Researcher: The target is a START-like domain-containing protein from Bacteroidota: MKGSGRNERKVELEYQVNTSPGVLFKRLSTPSGLSEWFANDVNLAGNVFTFMWDGDSKKAELVDKKENKFVRFRWISDKNEAQHHFAFKVTRDELTGEVSLTVTEEINEEEDIDEVISLWNYQIGELKRLIGA

The starting nanobody, numbered sequentially like the target, is: QVQLQESGGGLVEAGGSLRLSCLGSGLSSSTLVRGWFRQAPGKEREFVASIFTVDDSTNYADSVKGRFTISRDNAKNTVYLQMSSLKPEDTAVYYCAGRPPHIWAVWGQGTQVTVSS

Here is the predicted structure of the unmutated complex.
Amino acid sequence: MKGSGRNERKVELEYQVNTSPGVLFKRLSTPSGLSEWFANDVNLAGNVFTFMWDGDSKKAELVDKKENKFVRFRWISDKNEAQHHFAFKVTRDELTGEVSLTVTEEINEEEDIDEVISLWNYQIGELKRLIGA
Amino acid sequence: QVQLQESGGGLVEAGGSLRLSCLGSGLSSSTLVRGWFRQAPGKEREFVASIFTVDDSTNYADSVKGRFTISRDNAKNTVYLQMSSLKPEDTAVYYCAGRPPHIWAVWGQGTQVTVSS
Repeated sequence: MKGSGRNERKVELEYQVNTSPGVLFKRLSTPSGLSEWFANDVNLAGNVFTFMWDGDSKKAELVDKKENKFVRFRWISDKNEAQHHFAFKVTRDELTGEVSLTVTEEINEEEDIDEVISLWNYQIGELKRLIGA
Repeated sequence: QVQLQESGGGLVEAGGSLRLSCLGSGLSSSTLVRGWFRQAPGKEREFVASIFTVDDSTNYADSVKGRFTISRDNAKNTVYLQMSSLKPEDTAVYYCAGRPPHIWAVWGQGTQVTVSS
């Protein structure tokens, strides 16, 4: 982890998702799954995802994953935004069986936290409608 | 092709009012936030106001709260910035912008607002 010049602002959001970890994880970790809710289109070359919105795109490298547990991405940028990550984590409560999705995203100084939260709430809402949760 | 075009800028006296318009074309439903930024000569671009297209909730920079109002007309794909009680420090080029998730991706060319004392 490189600390020099690093922005430490981030959001961490937790959602209850009434589905199995496997069903949820497929929508978080594959091009076809992510294209159903996260972006208009998603392409994968090697470990680099290209997400497309409104005729523009943003690339992210898949840097770590564990099946049915988590996937971690790093945004690729031409600017000094290298090192910004976002991640999805799937957990199941051993006592209740409840499945939770945790979304973490590092954000820069210019991003409004409330807007970022609203955007994630909207997108996760679309995901939950997609999977019937 | 996604494009944003600002209009309504001009010269106005301090204390006056001005309404900026931003016509969007080619925007998809994934452009969830529309907003305004401004840049004065020699300064960094700064956020002014935004509107979330899903529920029309708004956000404002502290420097403009109570004086500026962002609104939109979905039928015309147009976002407005109503500016009141203008001050010389509001002088800047105003840019409208659109934000798909995770990126401010669409920018207009800008319109000049000059507030004379």

Modeller: Every structure and outcome here is a computed prediction, with nothing measured in a lab.

Researcher: What does the first trial, L32Q in the binder's CDR1, do?

Modeller: It underperforms the starting baseline in silico. Binder Leu32 rests against the target's helical Leu119 and Tyr122, and with glutamine the nanobody cannot be placed reliably. That patch probably prefers a nonpolar partner.

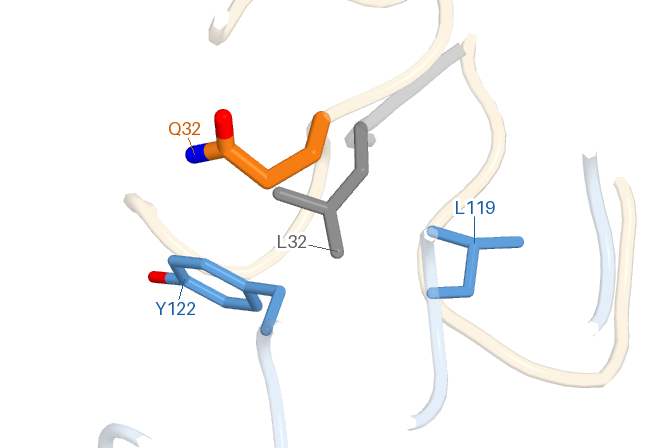
L32Q near target Leu119 and Tyr122, with the old side chain gray, the new one orange and target residues blue. Only one of the repeated predictions is pictured each time, with dashes for its possible hydrogen bonds; only those that persist from model to model count as bonds in the text.

Researcher: And F52H/I103W, in CDR2 and CDR3?

Modeller: The pair is predicted to be harmful. Binder Phe52 touches target Ser118, and binder Ile103 meets target Lys58. One becomes more polar and the other much bulkier, but the resulting pose is uncertain and neither can be singled out.

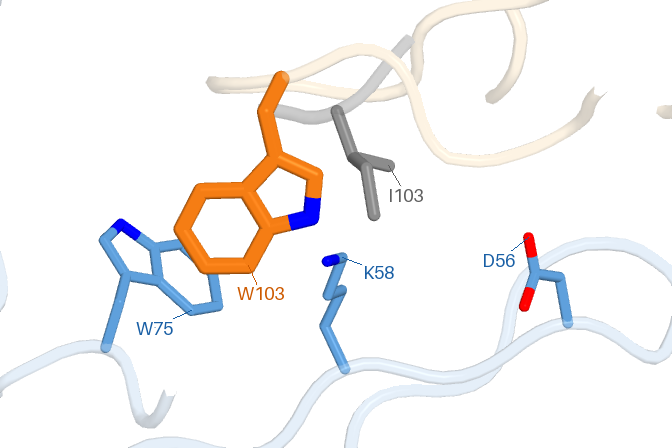
I103W beside target Asp56, Lys58 and Trp75.

Researcher: What about S50T in CDR2?

Modeller: It is predicted to be harmless, and the baseline stays. Threonine keeps serine's hydrogen bond to target Glu115, so either hydroxyl seems to serve. Elsewhere, binder Ile103 shifts from target Lys58 to Asp56, which loses contact with binder Ala105.

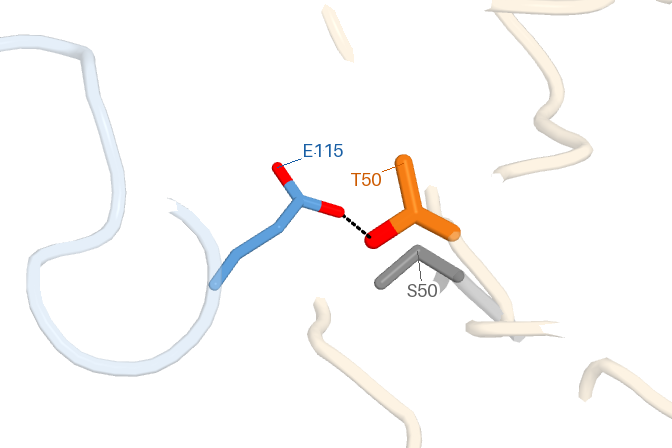
S50T next to target Glu115.

Researcher: How does T31S/L32Y/A105V fare?

Modeller: It underperforms in silico. In the baseline, binder Thr31 hydrogen-bonds to target Asp54, Leu32 covers the target helix, and CDR3's Ala105 touches target Asp56. Extra bulk at 32 or 105 might fit poorly, though there is no dependable pose to show it.

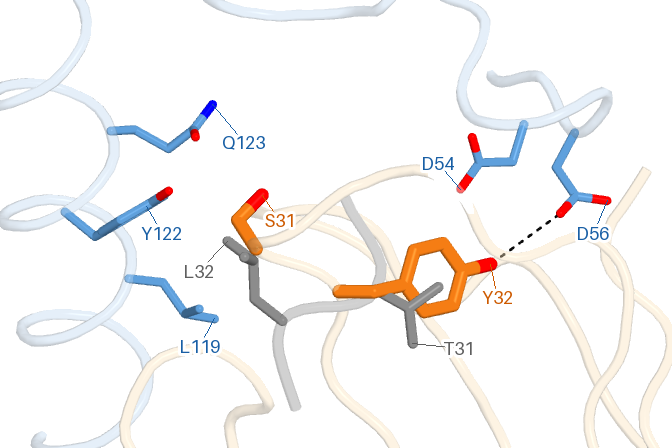
L32Y and T31S with target Asp54, Leu119 and Tyr122.

Researcher: And V54W/R99L/W104N?

Modeller: The prediction is that they are harmful together, and the placement becomes doubtful. Binder Val54 contacts target Tyr122, while binder Trp104 only grazes target Glu115. CDR3's Arg99 forms salt bridges with target Glu111 and Glu115, which leucine cannot do. That loss is a plausible cause, though not an isolated one.

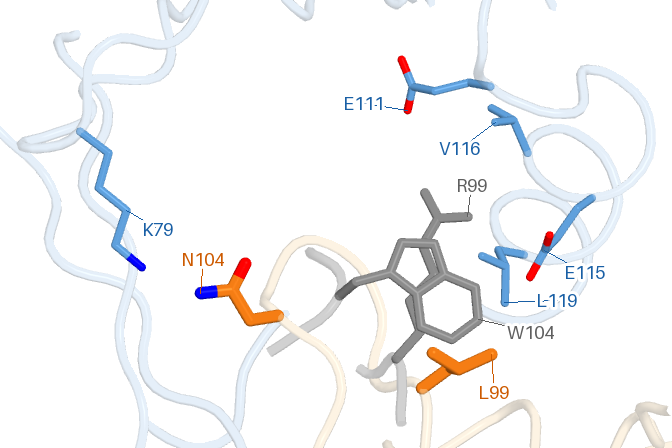
R99L and W104N near target Glu111, Glu115 and Leu119.

Researcher: What happens with L32I/F52P/P101Q?

Modeller: This variant underperforms in silico, with no settled pose. It reshapes binder Leu32 and Phe52 where they meet the target helix, and replaces Pro101, which lies against target Gln123. Adding one proline and removing another may also distort the loops.

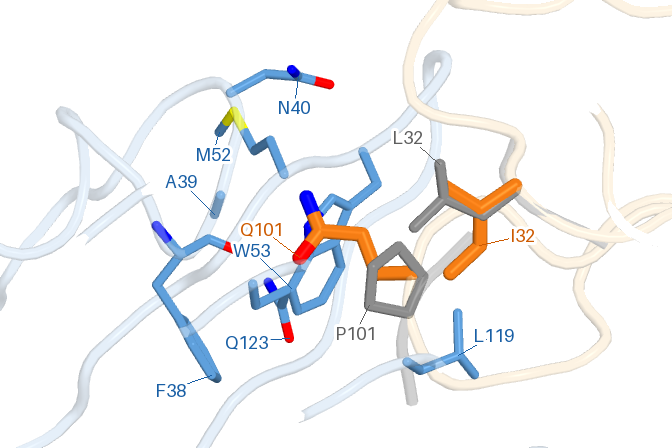
L32I and P101Q overlaid on the baseline pose, near target Trp53, Leu119 and Gln123.

Researcher: What about V33N alone, in CDR1?

Modeller: It is predicted to be harmful. Binder Val33 nestles against target Glu115 and Leu119, whereas asparagine leaves the complex uncertain. A polar amide is probably a poor substitute for valine's branched hydrocarbon here.

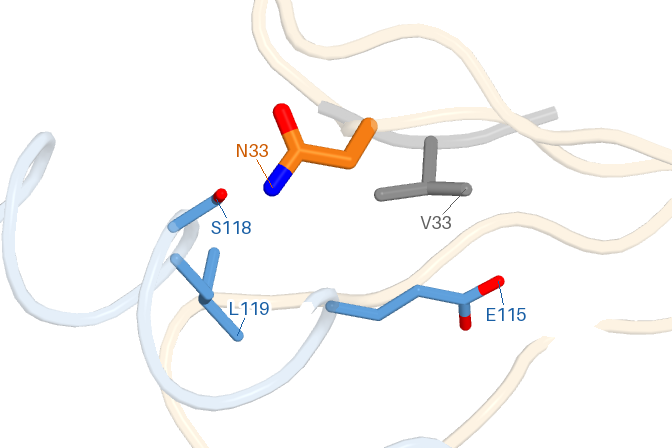
V33N beside target Glu115, Ser118 and Leu119.

Researcher: And T31I/A105G?

Modeller: It performs about level with the baseline in silico and is not kept. Binder Ile31 rests on target Asp54 instead of hydrogen-bonding to it, and Gly105, lacking alanine's methyl, hardly reaches target Asp56. Binder Ser30 also loses its hydrogen bond to target Asn40, so these contacts look dispensable.

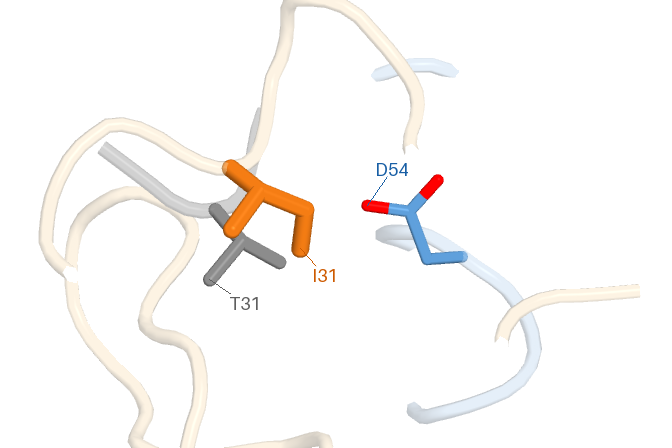
T31I next to target Asp54.

Researcher: What does F52D/P100R/P101V do?

Modeller: In silico, it underperforms. Charges replace binder Phe52, by target Ser118, and binder Pro100, on target Trp53, while CDR3 loses two stiffening prolines. Either lost packing or a looser loop could explain it, but the pose is too uncertain to tell.

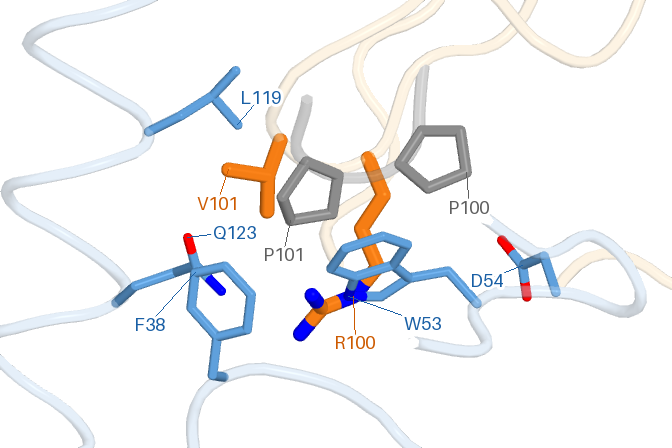
P100R and P101V overlaid on the baseline pose, near target Trp53, Asp54 and Gln123.

Researcher: And S30P/F52P?

Modeller: These mutations are predicted to be harmful, leaving no trustworthy placement. Binder Ser30 hydrogen-bonds to target Asn40 and Asp54, and proline has no donor to offer. The aromatic ring at binder position 52 goes too, so the cause is unresolved.

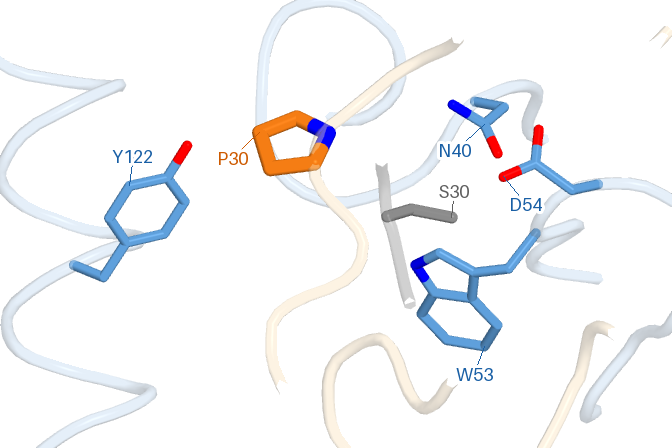
S30P among target Asn40, Trp53, Asp54 and Tyr122.

Researcher: How about I103F in CDR3?

Modeller: It outperforms in silico and becomes the baseline. Where isoleucine meets only target Lys58, phenylalanine spreads over Trp53, Ser57 and Lys58, suggesting that a flat ring suits this strand surface. Binder His102 gains packing against target Gln123, although binder Asn59 loses its hydrogen bond to target Asp112. The earlier tryptophan may be too large, or its partner F52H may be the problem.

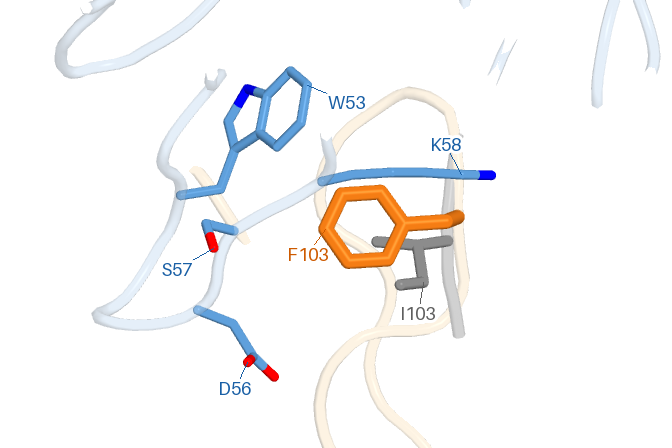
I103F with target Trp53, Asp56, Ser57 and Lys58.

Researcher: What does R34M/V54P/P100Y do from there?

Modeller: It outperforms by a wide margin in silico, and all three carry forward. Binder Tyr100 keeps proline's contact with target Trp53, extends to Asp54 and Asp56, and hydrogen-bonds to Asp56. Binder Pro54 touches target Tyr122 as valine does, and position 34 has no stable contact either way. Binder Phe52 gains target Leu119, while His102 gives up its packing on target Gln123. Tyrosine's ring and hydroxyl seem well matched to this aromatic, acidic patch, but the credit belongs to the set.

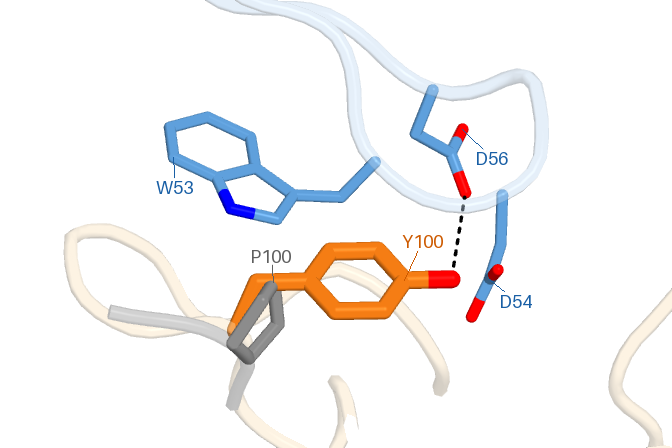
P100Y beside target Trp53, Asp54 and Asp56.

Researcher: And V33A/F52Y/P101M?

Modeller: That combination is predicted to be very harmful. Alanine shortens binder Val33 beside target Glu115, and tyrosine adds a hydroxyl near target Ser118 and Leu119. Flexible methionine replaces the proline against target Trp53 and Gln123. Without a reliable pose, their effects cannot be separated.

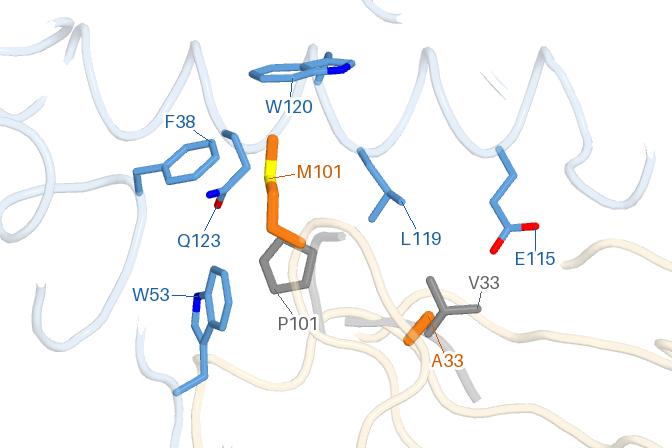
P101M and V33A near target Trp53, Glu115 and Gln123.

Researcher: What about S28G/V33P, both in CDR1?

Modeller: It underperforms heavily in silico, and its placement is unclear. Binder Ser28, which hydrogen-bonds to target Asp54, loses its side chain, and proline replaces the valine against target Glu115. Both mutations change backbone preferences, so the loop may be reshaped.

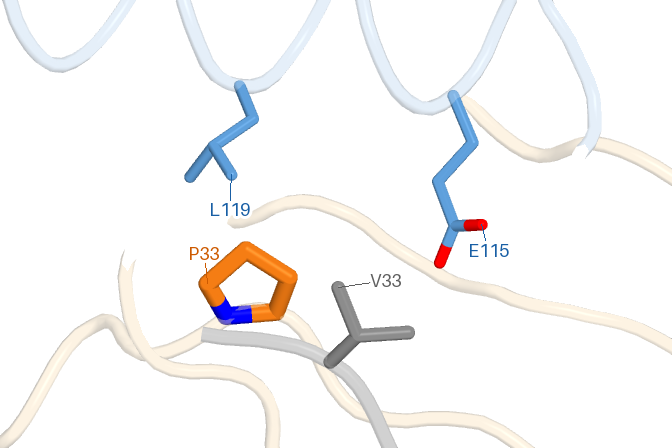
V33P beside target Glu115 and Leu119.

Researcher: How does T53L/A105S compare?

Modeller: It is predicted to be helpful and becomes the baseline. Binder Ser105 turns alanine's simple contact with target Asp56 into a hydrogen bond, while CDR2's position 53 makes no lasting contact before or after. Binder Asn59 regains its bond to target Asp112, and Tyr100 gains one to target Asp54 while losing packing on Asp56. A hydroxyl plausibly suits that acidic edge, though leucine could contribute indirectly.

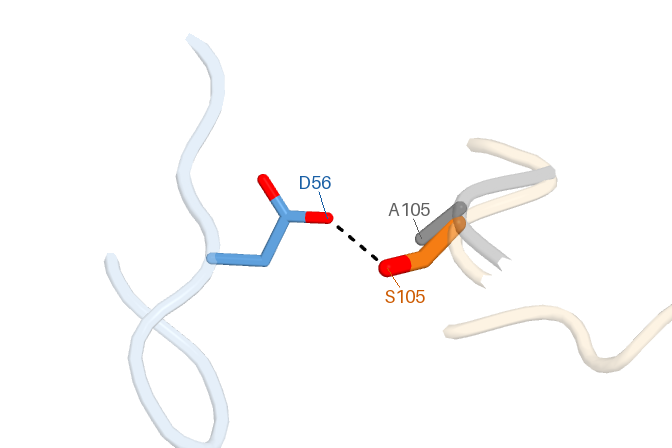
A105S next to target Asp56.

Researcher: And S28T/S29P?

Modeller: The pair is predicted to be harmless, but is not adopted. Binder Thr28 preserves the hydrogen bond to target Asp54 and adds some packing, with no evident benefit. Neither serine nor proline at 29 engages the target consistently.

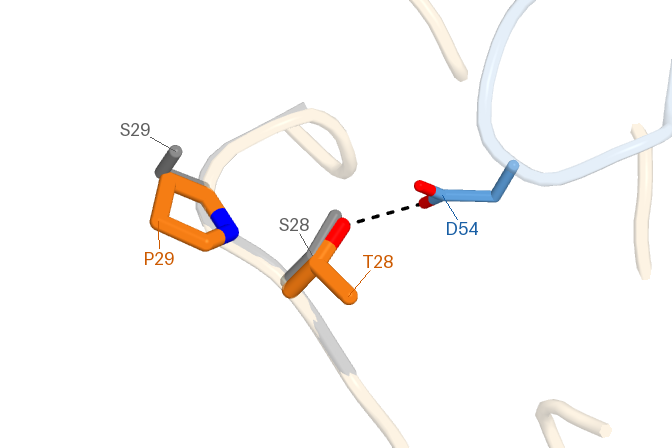
S28T and S29P near target Asp54.

Researcher: Which design is best overall?

Modeller: The one carrying R34M/T53L/V54P/P100Y/I103F/A105S, which far outperforms the start in silico and has a confidently predicted interface: QVQLQESGGGLVEAGGSLRLSCLGSGLSSSTLVMGWFRQAPGKEREFVASIFLPDDSTNYADSVKGRFTISRDNAKNTVYLQMSSLKPEDTAVYYCAGRYPHFWSVWGQGTQVTVSS

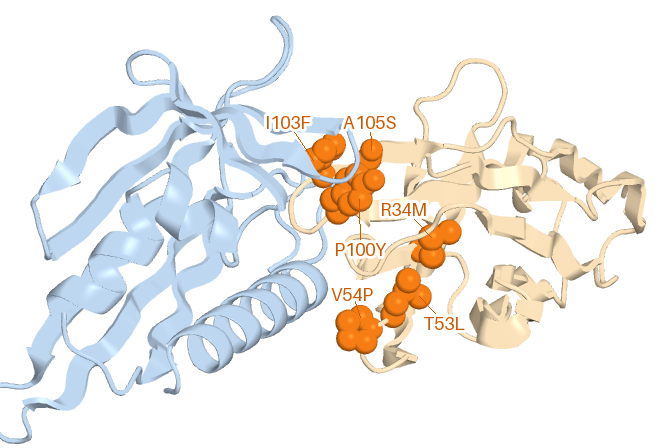
The whole final complex, with the target pale blue, the binder pale orange and side chains that differ from the start as orange spheres.

Researcher: What does this target want from a binder?

Modeller: The predictions favor an aromatic CDR3 around target Trp53. Binder Phe103 has the clearest support, while Tyr100 and the hydroxyl of Ser105, by target Asp54 and Asp56, come from helpful combinations. Binder His102 sits among target Phe38, Trp53, Trp75 and Trp120, though no trial varies it.

Along the target helix bearing Leu119 and Tyr122, they favor nonpolar binder residues: Leu32, Val33 and Phe52. The target's acidic Glu111, Asp112 and Glu115 are met by the binder's positive Arg99 and hydrogen-bonding Ser50 and Asn59.

They disfavor polar amides at binder positions 32 and 33. Every combination replacing Phe52, Arg99 or Pro101 also underperforms in silico, so those look worth keeping, whereas positions 28, 29 and 31 appear more tolerant.